A methionine lay amid the helical site addressed on the target, a deoxynucleoside monophosphate kinase from a viral metagenome, with nonpolar and charged residues around it. The binder was a 64-residue miniprotein. Nothing was measured: all structures and all effects on binding were predicted by a model.

Target sequence: MSIILIRGYSHSGKDFAGNILCTQYGYQRVAFADSLKQMVADLYPISIEMLHTQEGKRQICEQDPLKRTYRQILIDEAIRVRTIDDNCFAKACCKEIQQKNMERVVITDWRYPNELEVVQSYFPHRTILPLCVVRSSQKESPVCDRSEYQLQNRQHDYTLINNMDESLYQEIDTFMNSSTMRLHSHPI

Starting binder: MASRAELRKELGAIFRRVMEKYSDKSEEVRDEAYKEYVYLIIGGDVSDEEIEEVLARFRALLRE

Predicted structure:
Amino acid sequence: MSIILIRGYSHSGKDFAGNILCTQYGYQRVAFADSLKQMVADLYPISIEMLHTQEGKRQICEQDPLKRTYRQILIDEAIRVRTIDDNCFAKACCKEIQQKNMERVVITDWRYPNELEVVQSYFPHRTILPLCVVRSSQKESPVCDRSEYQLQNRQHDYTLINNMDESLYQEIDTFMNSSTMRLHSHPI
Amino acid sequence: MASRAELRKELGAIFRRVMEKYSDKSEEVRDEAYKEYVYLIIGGDVSDEEIEEVLARFRALLRE
Repeated sequence: MSIILIRGYSHSGKDFAGNILCTQYGYQRVAFADSLKQMVADLYPISIEMLHTQEGKRQICEQDPLKRTYRQILIDEAIRVRTIDDNCFAKACCKEIQQKNMERVVITDWRYPNELEVVQSYFPHRTILPLCVVRSSQKESPVCDRSEYQLQNRQHDYTLINNMDESLYQEIDTFMNSSTMRLHSHPI
Repeated sequence: MASRAELRKELGAIFRRVMEKYSDKSEEVRDEAYKEYVYLIIGGDVSDEEIEEVLARFRALLRE
């Protein structure tokens, strides 16, 4: 009963890796941002489906007095929630995992050290595996945001190389059969 | 009787009005309202009755 946390820069292929784990290895996908997206969809006249795509997030909320894009609203609300409780989204994610009795979980949007700490606190008897996805041509994040660099100093996370082709399937198969998957809970 | 989804939408709308009304006023009022809203929407497993109680508190703030 493992929980995999995927980190990597924007556009590194985290969602691709997460999808392979779900479709080929029976994982259930959750995201730390799920509760934020639901909150924004409840608070603003925004369809939650629009919050799951880059194109959707570029839309302007016409009923917002500041005429912000959906992405800007998500960023602003996330900052405010984290000012109150920096662990709030991670706790909400863990409560969902508990309430739904999820056994194989992949969290695809890990960006902060405290998110791993919260998951470890909620599930001290489960195998919790940090996983890094790197696109082979990518040296820097394509997005200028501090959240892209909060985990960059971590050592020893299992790393998948994404060549933007079918080789990622083999990388994940190797990971799933690795001694790291079977023997280590992961470096912390 | 309003559905859970209708209550959440009403709560969001009223919460936005509270935050706007107090935008240049007491920070304590804004902070407490935001904490209640976050608890209900993100952090809590709450009943419809709890949502109605917070709605009533937010409506009272708008009348002040």

The binder's first helix lay along target Ala41, Asp42 and Leu43. Its second covered target Met39, Val81, Ile84, Cys88 and Phe89. Each mutant was made from, and compared with, the best design so far, called the reference. All substitutions were in the binder.

Arg8Lys with Lys9Arg left computed binding about level, and the reference stood. Position 8 lost its salt bridge to target Asp42, and position 9 its hydrogen bond to the backbone of target Ala41. The contacts did not explain why these losses cost so little.

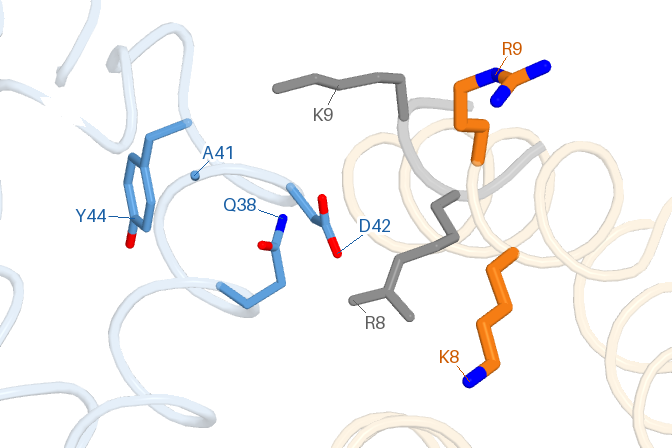
Arg8Lys and Lys9Arg near target Ala41 and Asp42, with old side chains gray, new ones orange and target residues blue. Each close-up shows one of several predicted models, with close polar atoms joined by dashes; some don't hold up in repeat predictions, and the text doesn't count them.

Tyr34Arg was disfavored by the calculation. The tyrosine, on the second helix, had hydrogen-bonded to target Glu77 and rested against Arg80, Val81 and Ile84; the mutant could not be placed reliably. Arginine probably suited this partly nonpolar patch poorly, especially beside another positive charge.

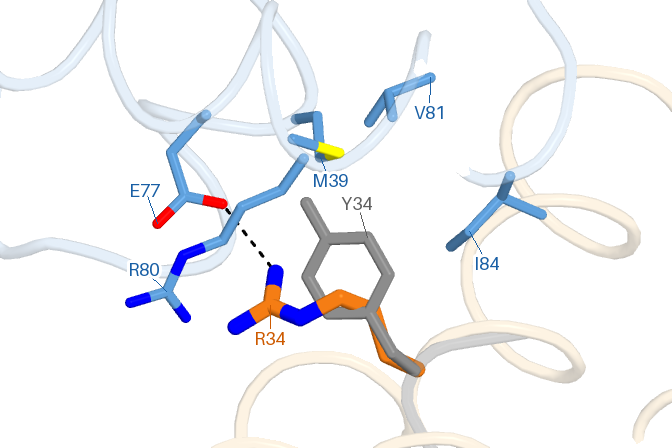
Tyr34Arg with target Glu77, Arg80, Val81 and Ile84.

With Arg16Met, computed binding went up, and the mutant became the reference. On the first helix, arginine had contacted target Leu43, whereas methionine reached both Leu43 and Tyr44. A flexible, uncharged chain seemed a better match for these hydrophobic neighbours.

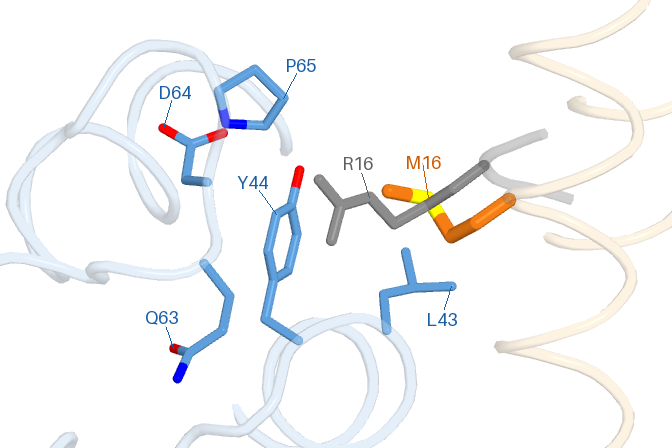
Arg16Met beside target Leu43 and Tyr44.

Met16His came out far behind in the prediction. Histidine only grazed target Leu43 and Tyr44, suggesting that its short, polar ring could not fill the space as methionine had.

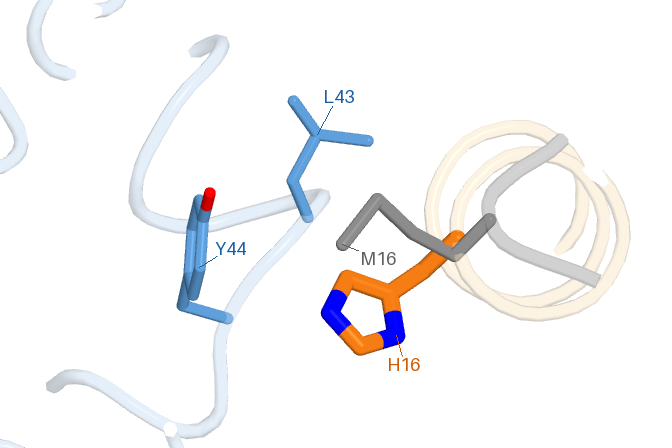
Met16His beside target Leu43 and Tyr44.

Gly12Lys, Tyr34Phe and Asp45Asn together made the modelled interaction much weaker, and no dependable pose emerged. Binder Gly12 had just brushed target Asp42 and Leu43, and the loop residue Asp45 had brushed target Lys95. Phenylalanine also lacked the hydroxyl that had bonded to target Glu77. The damage could not be assigned to any one substitution.

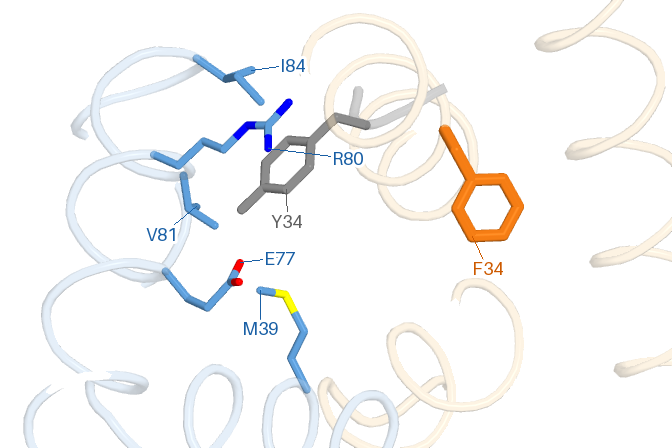
Tyr34Phe, laid onto the earlier design's pose, near target Glu77, Arg80, Val81 and Ile84.

Gly12Met alone was far inferior by the score, again without a trustworthy pose. Since both long replacements accompanied large losses, the first helix probably passed too close to target Asp42 and Leu43 to admit a bulky side chain here.

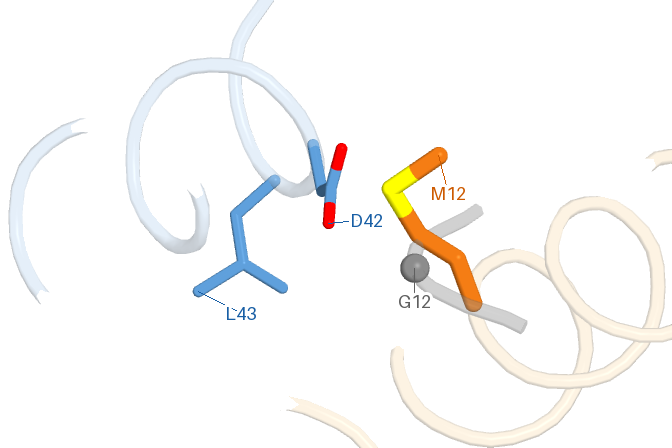
Gly12Met facing target Asp42 and Leu43.

Gly43Trp finished about even in the prediction and was not kept. At the end of the second helix, a backbone hydrogen bond to target Lys95 gave way to packing against Lys91 and Lys95. Binder Tyr34 also gained contact with target Met39, while binder Ile42 lost target Val81, so gains and losses may have cancelled.

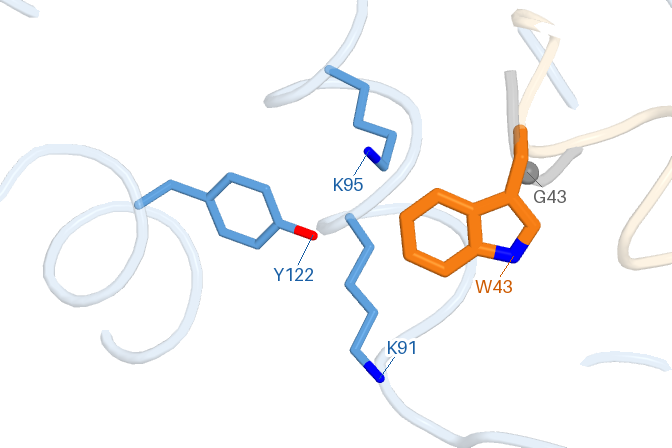
Gly43Trp with target Lys91, Lys95 and Tyr122.

Computed binding went down with Ile42Thr. Isoleucine had sat among target Met39, Val81, Cys88 and Phe89; threonine kept only Cys88 and added Ala92. A new backbone hydrogen bond from binder Gly44 to target Gln99 apparently did not offset placing a smaller, polar residue in this hydrophobic cluster.

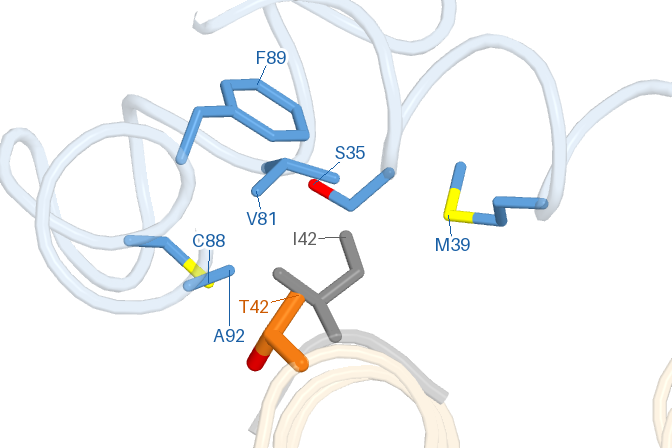
Ile42Thr among target Met39, Val81, Cys88, Phe89 and Ala92.

Arg8Leu was inferior by the score. Having no charge, leucine could not keep the salt bridge to target Asp42, and it found no lasting contact instead.

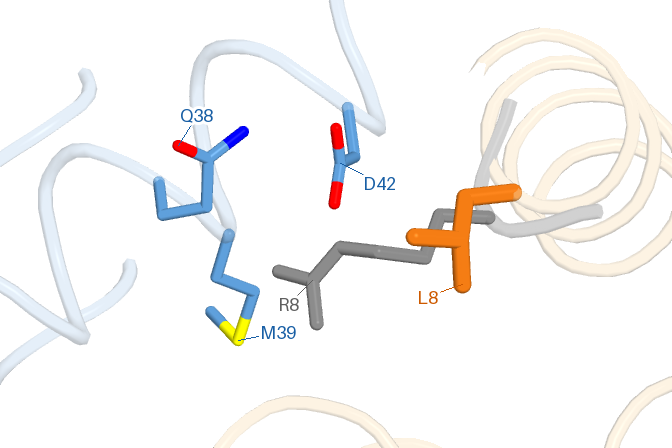
Arg8Leu near target Gln38, Met39 and Asp42.

Arg8Lys on its own also weakened the modelled interaction. Lysine retained the charge but not the bridge to target Asp42, perhaps because it lacked arginine's reach and forked, hydrogen-bonding tip. The earlier, neutral mutant containing this substitution had carried Lys9Arg and preceded Arg16Met, so the cost may have depended on context.

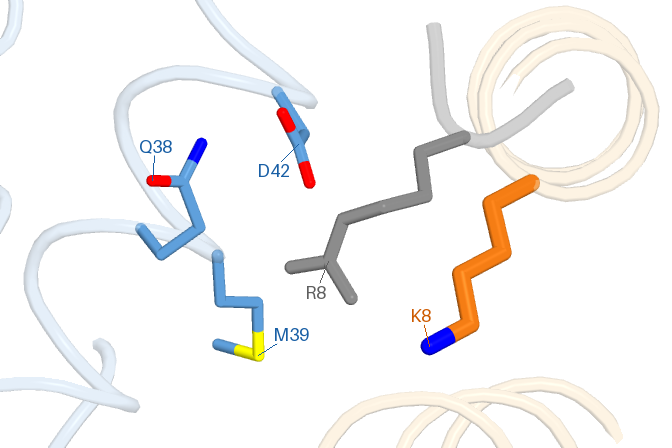
Arg8Lys near target Gln38, Met39 and Asp42.

Lys35Arg with Tyr37Phe came out behind in the prediction. Position 35 still lay against target Ile84, and position 37 against target Met39 and Leu43. These unchanged contacts offered no explanation, and neither substitution was tested alone.

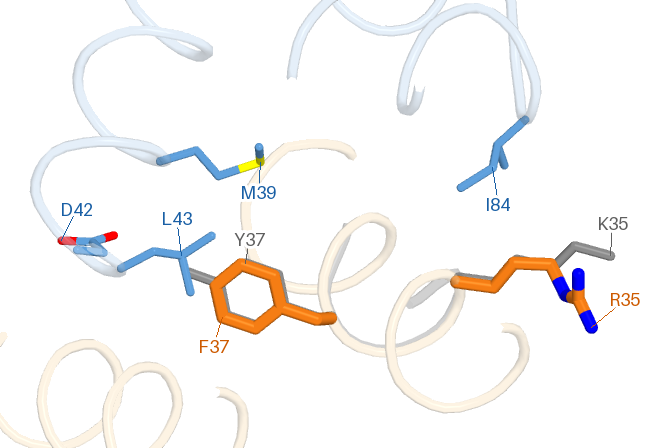
Lys35Arg and Tyr37Phe with target Met39, Leu43 and Ile84.

Tyr34Trp was neither favored nor disfavored by the calculation, so tyrosine stayed. Tryptophan kept target Arg80, Val81 and Ile84, added Met39, and exchanged the hydrogen bond to Glu77 for one to the Arg80 backbone. Binder Ile42 again lost target Val81. The patch appeared to accept either aromatic ring bearing a hydrogen-bond donor.

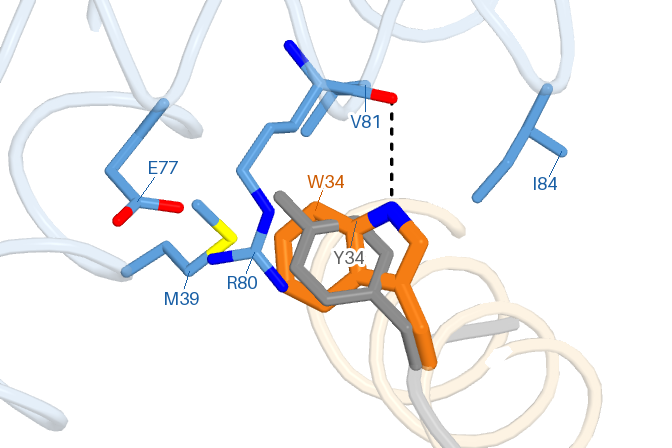
Tyr34Trp with target Met39, Glu77, Arg80, Val81 and Ile84.

Ile41Val with Gly43Leu strengthened the modelled interaction, and both were carried forward. Valine settled against target Met39, which isoleucine had hardly reached in the reference. Leucine, where glycine had offered only its backbone to target Lys95, packed against Cys88 and Lys91. Better nonpolar fit was a plausible cause, though the two contributions were not separated.

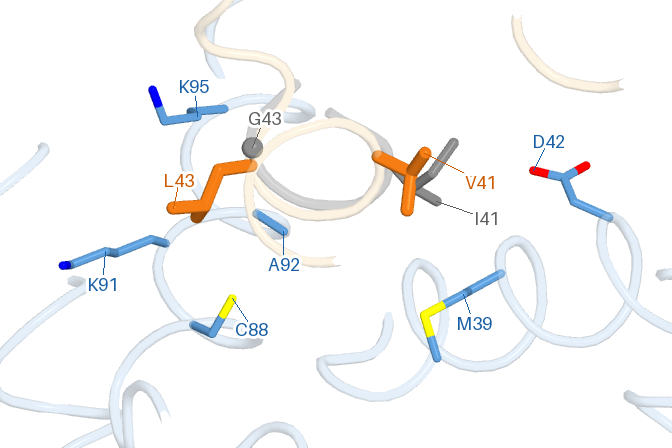
Ile41Val and Gly43Leu with target Met39, Cys88, Lys91 and Lys95.

Arg4Val, Ala13Arg and Arg30Gln together came out ahead in the prediction and formed the new reference. Positions 4 and 13 made no persistent target contact before or after. Binder Arg30 had held a positive charge near target Arg80; glutamine merely skimmed that residue, and binder Asp31 gained a salt bridge to it. Relief of repulsion may have helped, but no mutant isolated it.

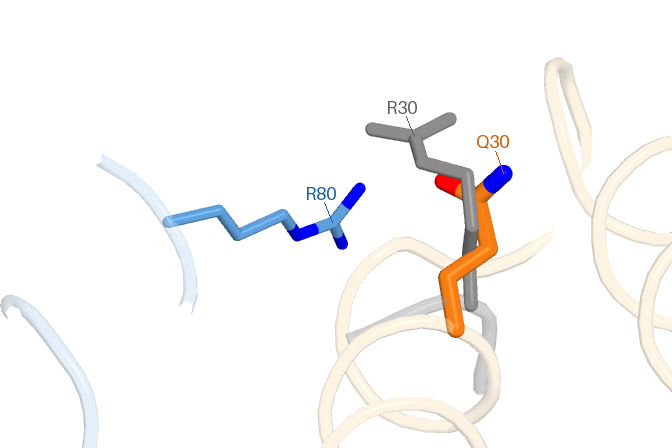
Arg30Gln beside target Arg80.

Phe15Leu, Tyr34Asn and Tyr37Asp were strongly disfavored by the calculation, and the pose became uncertain. The mutant lacked three rings that had covered target Met39, Leu43, Val81 and Ile84. Putting smaller and mostly polar groups against that surface probably hurt, although individual shares were unknown.

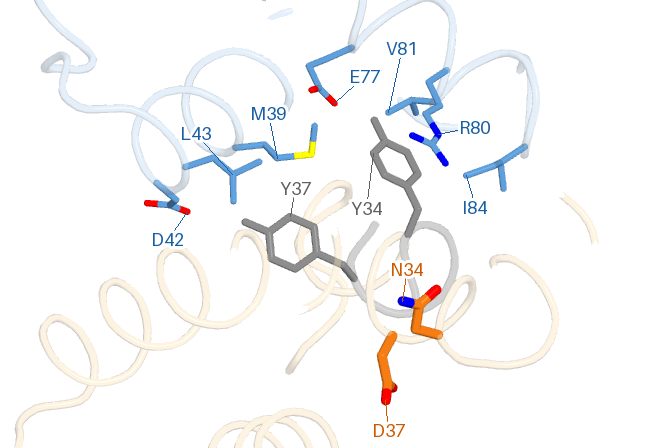
Tyr34Asn and Tyr37Asp, laid onto the earlier design's pose, near target Met39, Leu43, Val81 and Ile84.

Computed binding fell sharply with Arg8Gln, Tyr34Trp and Tyr37Val, and no reliable pose was found. The substitutions removed the charge paired with target Asp42, the hydroxyl bonded to Glu77 and the ring over Met39 and Leu43. Tyr34Trp had been tolerated in an earlier reference, which cast suspicion on the other two without settling the matter.

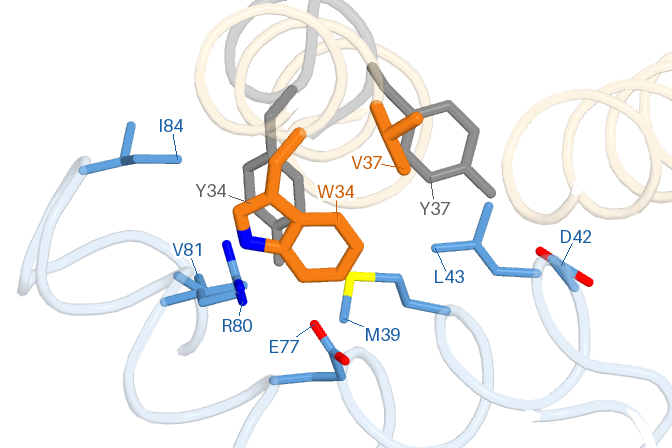
Tyr34Trp and Tyr37Val with target Met39, Leu43, Glu77 and Arg80.

The best design overall carried Arg4Val, Ala13Arg, Arg16Met, Arg30Gln, Ile41Val and Gly43Leu. It was far superior to the start by the score, with a confidently predicted interface in which binder Leu43 also touched target Ala92 and kept the backbone hydrogen bond to Lys95.

Final binder: MASVAELRKELGRIFMRVMEKYSDKSEEVQDEAYKEYVYLVILGDVSDEEIEEVLARFRALLRE

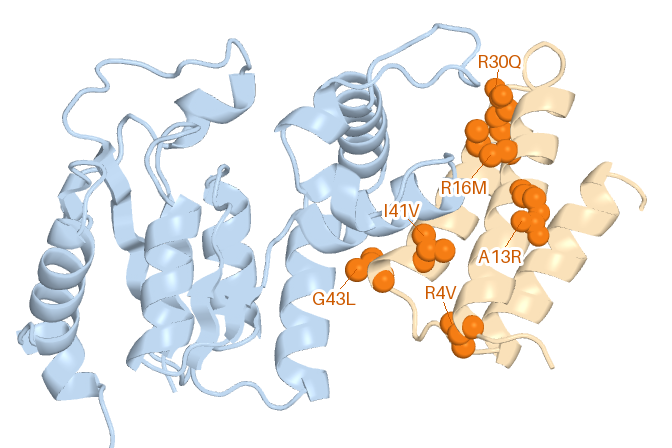
The final complex, with the target pale blue, the binder pale orange and side chains that differ from the start as orange spheres.

The predictions favored a hydrophobic centre with well-matched charges at its edges. On the binder's first helix, this meant Arg8 for target Asp42, glycine at position 12, and Met16 against target Leu43 and Tyr44. On the second, it meant tyrosine or tryptophan at position 34, over target Arg80, Val81 and Ile84, and Ile42 in the cluster around target Met39 and Phe89. Binder Val41 and Leu43 were favored as a pair. Retaining binder Phe15 and Tyr37, and setting neutral Gln30 and acidic Asp31 near target Arg80, had support only from combined substitutions. The calculation disfavored bulk at binder position 12, small polar residues at 16 and 42, arginine at 34, and lone replacements of Arg8.